# A minibinder against a Kitasatospora core-binding domain

The binder covered a mostly helical face of the target, a core-binding (CB) domain-containing protein from an unclassified Kitasatospora. This surface combined small hydrophobic side chains with histidines and an arginine, bordered by a loop bearing tryptophan and prolines.

Target sequence: MTLGSLVAVWSHTLVRNDYWPTPHPSRRPLDLHALPRLGARLAITITRADVERLVAALRAEGRLSIATINRVLATLKRVLEFGVRNGHLPNNPALYIRPLPRPA

Starting 91-residue minibinder: SEREAFKRDARELMNLIQDVVKELEEAAKTAPPSLRRKISLHIKALRFIHDEVEELYQRPSVDVEKLEFLKRDAELIIREIREAIEEDRRR

Folding the sequences together gives this model.
């Protein structure tokens, strides 16, 4: 299962029976910033180091706020945890990665 | 017209999803428990996408971007679960 497929399954199974059944808006950070680099990877091969490199690359590009990068990380943790709970992954490689410190 | 093409594409996607869900329900009958759980999850996601496409189909407006998004996700989900089923059958 690729990360892109896992995100697709996750987003379409978490939508509640509300008036607006579109994927939750929080998925957009992954579509824009994580999936271009990691979406074709088999999710089980993604390591903590891979996620740390993603965060570092986003920071080095300088286009995103720290808050946005932390949103990417947080959303990625959620989808990987969904993968663990549903038997697609043995563990969550991003679980213990700390968010970037926010400027005062 | 763009509206007629959009409705045709939406109907084709709904038909594809319906056919794949039937395929998956049949595969689940002989699947081992772990694969059956994966199939069930993918069916749930596909049915959700079908209902979203149907909602777009009923609208007077055209939303090509949203239809393309839903189509792309459906294709990813279908490819993934078909590969899992095929891999299981080869073991």
């Amino acid at each position: 299962m690729t990360l892109g497929s896992l995100v697709a399954v996750w987003s379409h199974t978490l939508v509640r029976n509300d008036y607006w059944p579109t994927p939750h808006p929080s998925r957009r950070p992954l579509d824009l910033h994580a999936l271009p680099r990691l979406g074709a990877r088999l999710a089980i091969t993604i390591t903590r180091a891979d996620v740390e490199r993603l965060v570092a690359a986003l920071r080095a590009e300088g286009r995103l706020s720290i808050a946005t990068i932390n949103r990417v990380l947080a959303t990625l943790k959620r989808v990987l945890e969904f993968g663990v709970r549903n038997g697609h992954l043995p563990n969550n490689p991003a679980l213990y990665i700390r968010p970037l410190p926010r400027p005062a | 017209s763009e509206r007629e093409a959009f409705k045709r594409d939406a109907r084709e996607l709904m038909n594809l999803i319906q056919d794949v869900v039937k395929e998956l329900e049949e595969a689940a009958k002989t699947a081992p428990p772990s694969l059956r759980r994966k199939i069930s999850l993918h069916i749930k996601a596909l049915r959700f996408i079908h209902d979203e496409v149907e909602e777009l189909y009923q609208r007077p407006s055209v939303d090509v971007e949203k239809l393309e998004f839903l189509k792309r996700d459906a294709e990813l989900i279908i490819r993934e679960i078909r590969e899992a089923i095929e891999e299981d059958r080869r073991r």

The binder met the target through its second and third helices. All structures and binding outcomes here were predicted by computation, not measured. Each trial was compared with the parent sequence, the best design up to that point.

## Trial 1: Lys38Tyr + Glu52Ile + Asp73Tyr

With Lys38Tyr + Glu52Ile + Asp73Tyr, the target was predicted to be held far more weakly. Binder Lys38 and Glu52 had touched target His88 and Pro21, respectively, while Asp73 hydrogen-bonded to target His12 and formed a salt bridge with Arg27. Losing that charge pair may have mattered, but no mutation was isolated.

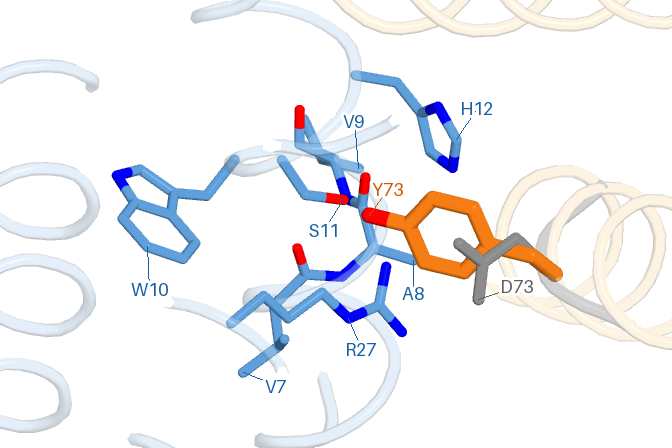
Asp73Tyr overlaid on the parent's pose near target His12 and Arg27, with the old side chain gray, the new one orange and target residues blue. Here and below, any dashes link polar atoms that lie close in one sampled model; the text counts only contacts that most of the models share.

## Trial 2: Phe48Leu

The modelled grip of the Phe48Leu variant loosened. Phe48, on binder helix 2, had rested against target His12. Leucine perhaps gave up ring contact without offering anything in return, though the variant could not be placed reliably.

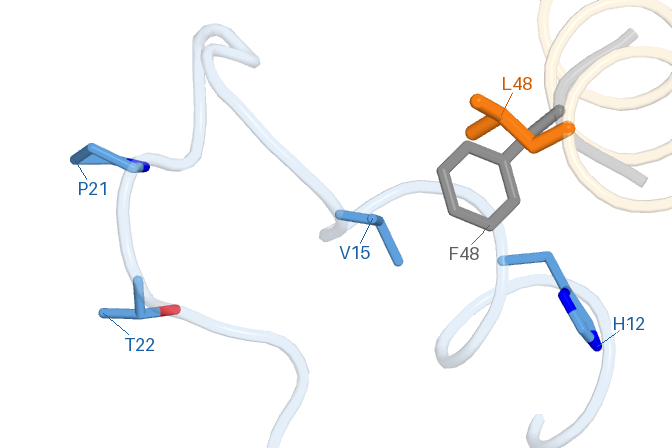
Phe48Leu beside target His12, Val15, Pro21 and Thr22.

## Trial 3: Lys66Phe

Against the parent sequence, Lys66Phe likely lost heavily on predicted binding. Lys66, on binder helix 3, had touched Thr22 in the target loop. That lone contact did not explain so large a loss.

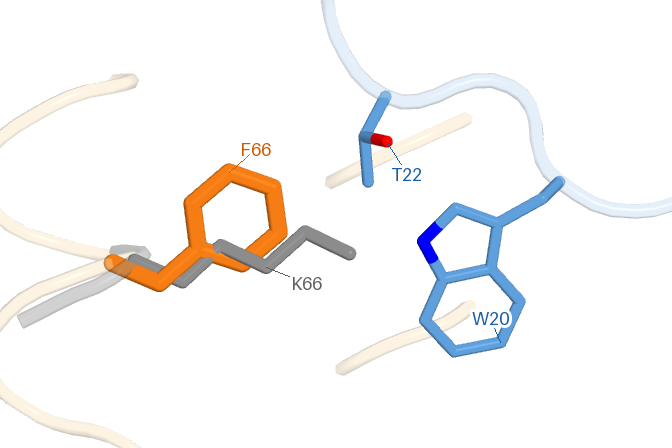
Lys66Phe overlaid on the parent's pose near target Trp20 and Thr22.

## Trial 4: Leu41Val + Glu52Lys + Lys66Leu

Modelling of Leu41Val + Glu52Lys + Lys66Leu indicated impaired binding. Leu41, on binder helix 2, had nestled among target Val9, Thr13, Phe82 and Asn86, a patch that the shorter valine might underfill. The other mutations altered charges beside target Pro21 and Thr22 and could also have contributed.

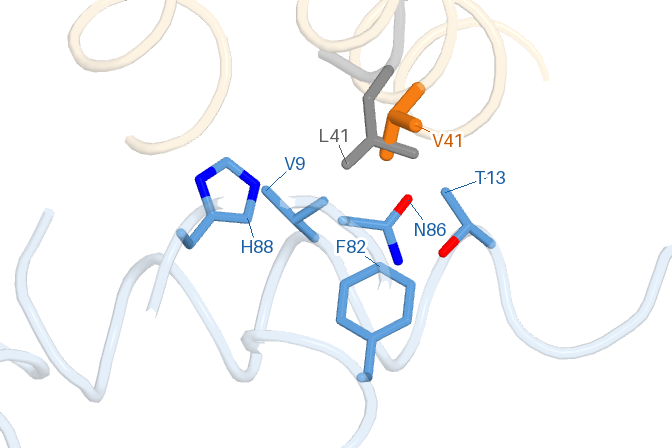
Leu41Val among target Val9, Thr13, Phe82 and Asn86.

## Trial 5: Arg59Val + Asp73Leu + Ile77Ser

For the binder carrying Arg59Val + Asp73Leu + Ile77Ser, computed association was strongly disfavored. Arg59, in a binder loop, had no consistent target contact. Leucine could not reproduce the polar bonds of binder Asp73, and serine offered target Ala8 and Val9 less nonpolar surface than isoleucine, so either helix 3 change was a plausible cause.

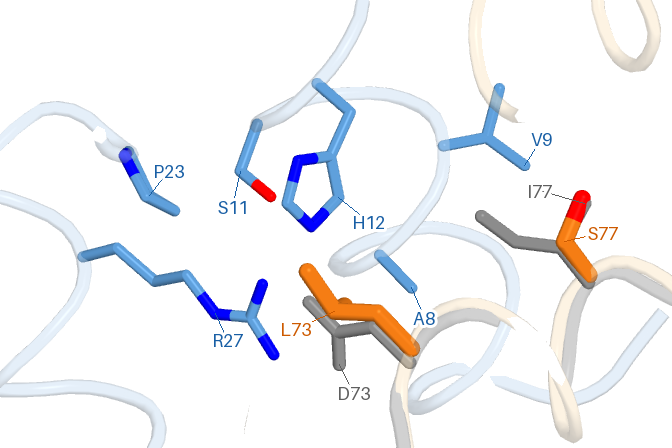
Asp73Leu + Ile77Ser overlaid on the parent's pose near target Ala8, Val9, His12 and Arg27.

## Trial 6: Leu41His + His42Ile + Phe69Glu

With Leu41His + His42Ile + Phe69Glu, a weaker hold on the target was expected. Binder Leu41 and His42 had shared target Val9, while Phe69 lay against target Pro23 and Arg27. Making two hydrophobic positions polar may have spoiled the packing, although the three effects could not be separated.

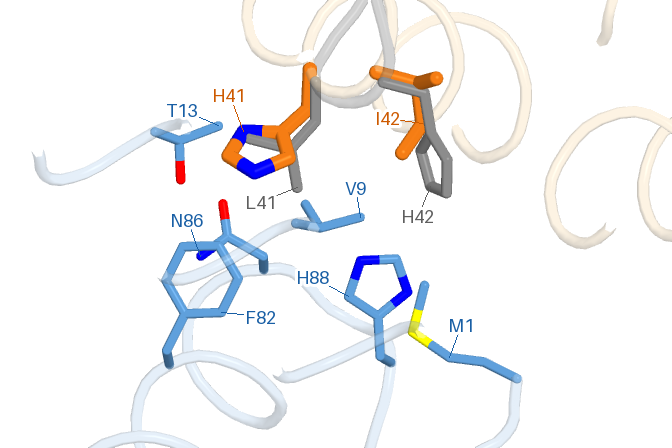
Leu41His + His42Ile overlaid on the parent's pose near target Val9, Thr13 and Phe82.

## Trial 7: Glu80Thr

The predicted grip of the Glu80Thr variant slackened. Glu80, on binder helix 3, had touched target Met1 and Ser5 and hydrogen-bonded to the Met1 backbone. Threonine was probably too short to reach as far.

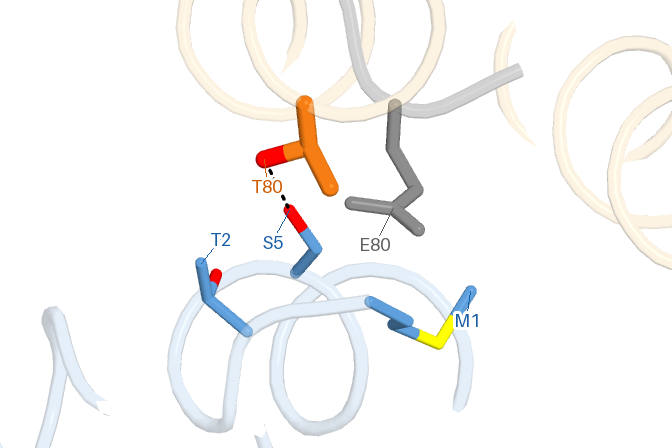
Glu80Thr beside target Met1, Thr2 and Ser5.

## Trial 8: Phe69Glu

Phe69Glu likely fell behind the parent sequence in modelled binding. The ring on binder helix 3 had offered a flat, nonpolar face to target Pro23 and Arg27. Glutamate could in principle pair with arginine, but apparently did not make up for that packing.

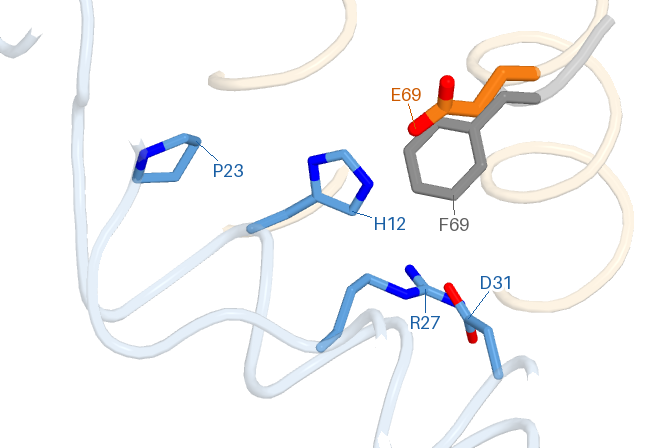
Phe69Glu near target His12, Pro23, Arg27 and Asp31.

## Trial 9: Leu76Phe

The calculation for Leu76Phe pointed to poorer binding. Leu76, on binder helix 3, had only grazed target Gly4 and Ser5. A rigid ring may have crowded the target helix, but there was no dependable model of the complex to confirm this.

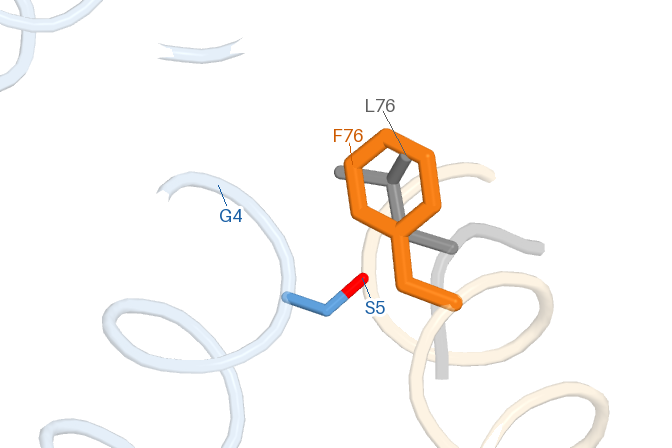
Leu76Phe next to target Gly4 and Ser5.

## Trial 10: His42Ala + Phe48Met + Phe69Asn

With His42Ala + Phe48Met + Phe69Asn, predicted association was less favorable than for the parent sequence. Three binder rings disappeared together: one against target Val9, one against His12, and one against Pro23 and Arg27. Reduced packing was a reasonable explanation, with each mutation's share unknown.

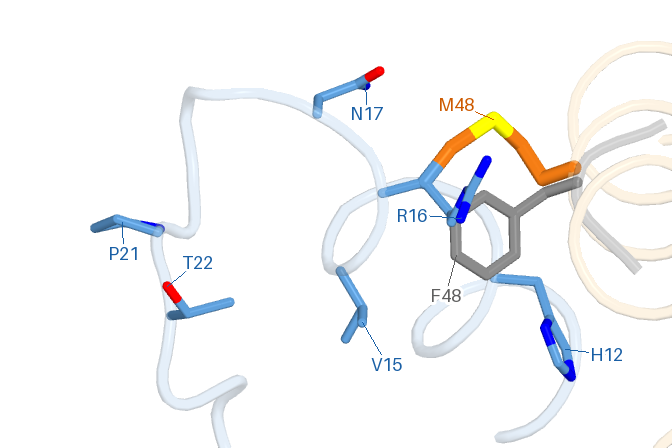
Phe48Met near target His12, Val15 and Arg16.

## Trial 11: Ile77Lys

With Ile77Lys, the target was predicted to be held much more loosely. Binder Ile77 had covered target Ala8 and Val9, whose nonpolar side chains could not compensate a buried charge. Like the earlier serine variant, this suggested a need for a hydrophobic residue. The starting design remained the parent sequence.

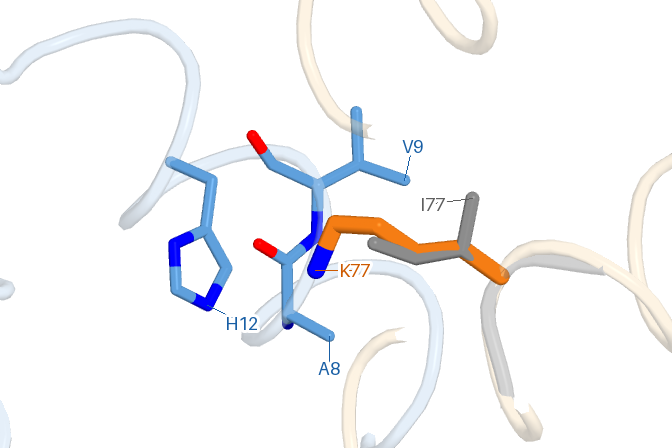
Ile77Lys overlaid on the parent's pose near target Ala8, Val9 and His12.

## Trial 12: Asp63Asn + Lys66Phe + Glu80Tyr

The computed grip of the Asp63Asn + Lys66Phe + Glu80Tyr variant tightened greatly, and it became the parent sequence. Where binder Lys66 had met only target Thr22, Phe66 spread across Trp20, Pro21, Thr22 and Pro23, a ring-rich surface suited to an aromatic partner. Binder Tyr80 still touched target Met1 but traded the backbone hydrogen bond for packing and a hydrogen bond with target His88. In the binder loop, Asn63 brushed target Pro21, whereas aspartate had made no lasting contact.

Binder Glu55 and Leu56 also gained contact with target Trp20, and binder Phe69 with target His12. Since Lys66Phe alone had fared very badly, its new packing apparently depended on one or both companion mutations.

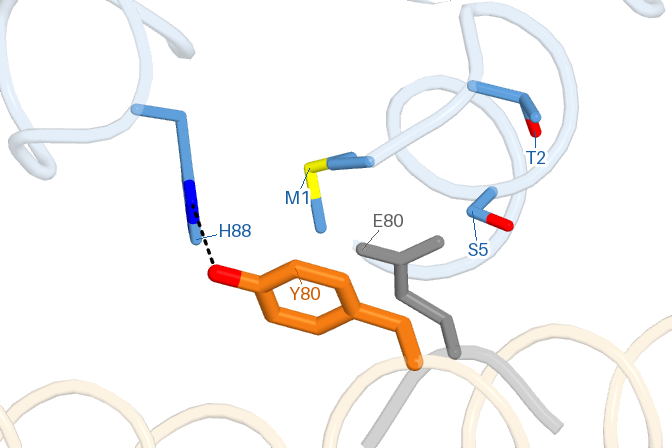
Glu80Tyr beside target Met1, Thr2, Ser5 and His88.

## Trial 13: Phe69Tyr

Against the new parent sequence, Phe69Tyr likely lost by a wide margin on predicted binding. Binder Phe69 had sat among target His12, Pro23 and Arg27. Tyrosine added only a hydroxyl, suggesting that the site had little tolerance for extra length or polarity.

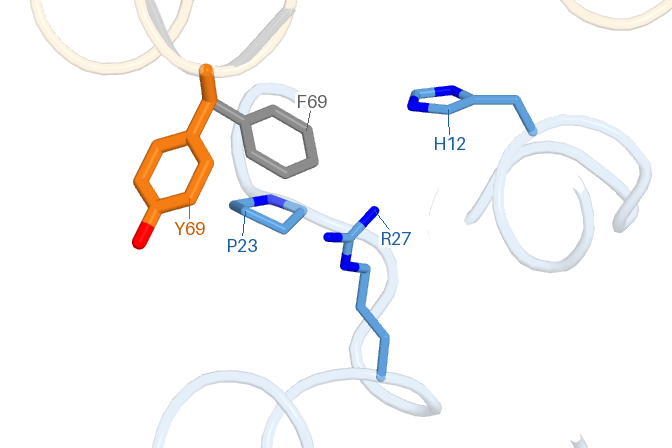
Phe69Tyr overlaid on the parent's pose near target His12, Pro23 and Arg27.

## Trial 14: Arg59Gln + Asn63Ala + Phe69Leu

Modelling of Arg59Gln + Asn63Ala + Phe69Leu indicated severely impaired binding. In this parent, binder Arg59 leaned on target Trp20, and Asn63 skimmed target Pro21. Leucine kept binder position 69 hydrophobic but lacked its flat ring. Shape may therefore have mattered, though the loop mutations could equally have been responsible.

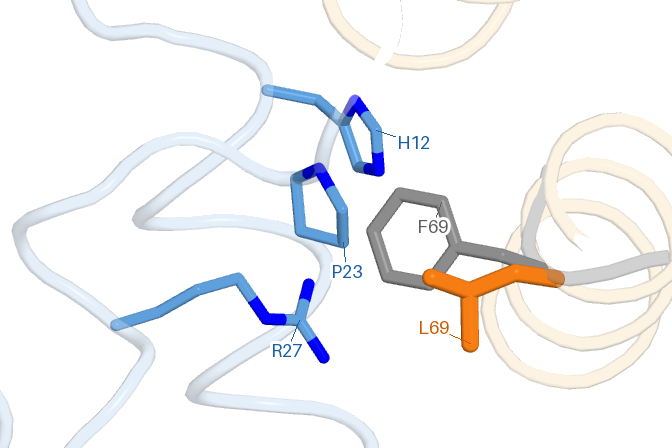
Phe69Leu overlaid on the parent's pose near target His12, Pro23 and Arg27.

## Trial 15: Phe48Asn

For the binder carrying Phe48Asn, predicted association was favored over the parent sequence, and the mutation was carried forward. Binder Phe48 had lain against target His12 and Arg16, whereas asparagine hydrogen-bonded to the His12 backbone. Binder Lys44 also regained its contact with target Thr13. The amide's bond plausibly repaid the loss of the ring in a way leucine and methionine could not, although those were tried on the starting design.

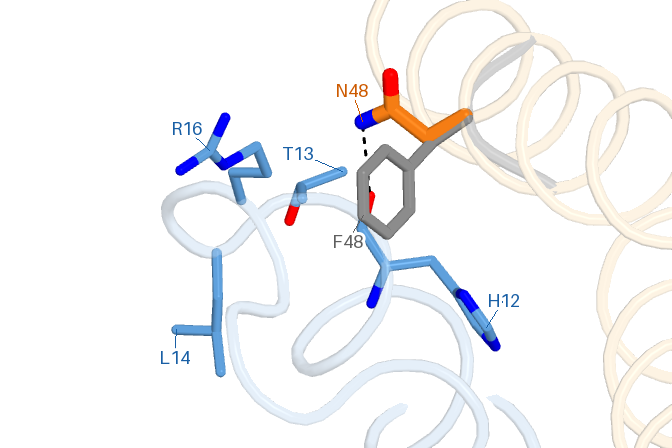
Phe48Asn beside target His12, Thr13, Leu14 and Arg16.

## Trial 16: Glu55Lys

With Glu55Lys, a far weaker hold on the target was expected. Glu55, on binder helix 2, had flanked target Trp20. Reversing the charge might have disturbed that arrangement by repelling nearby binder Arg59, but the contact alone did not explain the result.

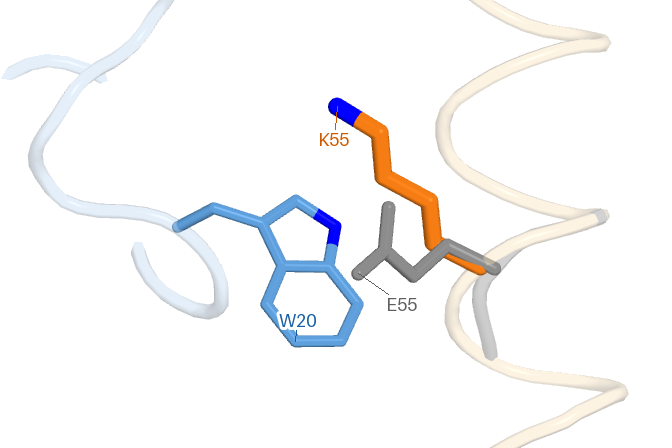
Glu55Lys overlaid on the parent's pose near target Trp20.

## Trial 17: His42Ala

The modelled grip of the His42Ala variant loosened sharply. His42, on binder helix 2, had pressed against target Val9. Alanine probably left that surface partly uncovered, consistent with the earlier combination containing this mutation.

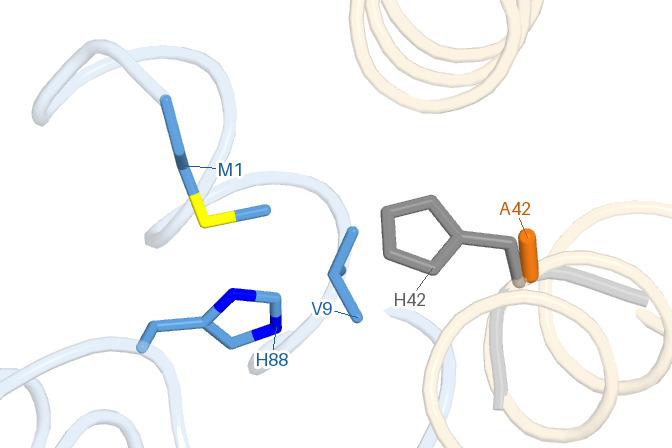
His42Ala overlaid on the parent's pose near target Met1, Val9 and His88.

## The best design and what the predictions favored

The best design, from trial 15, carried Phe48Asn + Asp63Asn + Lys66Phe + Glu80Tyr. Its interface was confidently modelled, and its predicted binding was far better than that of the start.

Final sequence: SEREAFKRDARELMNLIQDVVKELEEAAKTAPPSLRRKISLHIKALRNIHDEVEELYQRPSVNVEFLEFLKRDAELIIRYIREAIEEDRRR

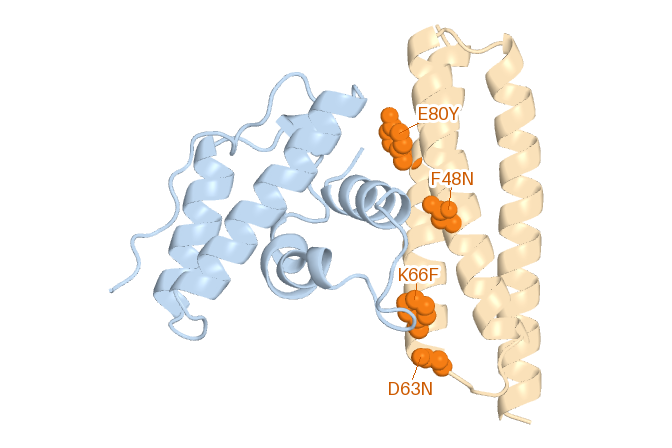
The final complex, with the target pale blue, the binder pale orange and side chains that differ from the start as orange spheres.

The predictions favored hydrophobic Leu41 and Ile77, together with His42, on the binder surface around target Val9. Near target His12 and Arg27, they favored an amide able to reach the backbone at binder position 48, phenylalanine at 69 and aspartate at 73. At the edges, they favored binder Phe66 on the target's tryptophan and proline loop and binder Tyr80 by target Met1 and His88, introduced as a set with Asn63. Binder Glu55, Leu56 and Arg59 helped enclose target Trp20.

The binder changes most clearly disfavored were lysine at 55 or 77, alanine at 42, tyrosine at 69, and Phe66 without its companions. Leucine at 48, glutamate at 69, phenylalanine at 76 and threonine at 80 were also predicted to weaken binding.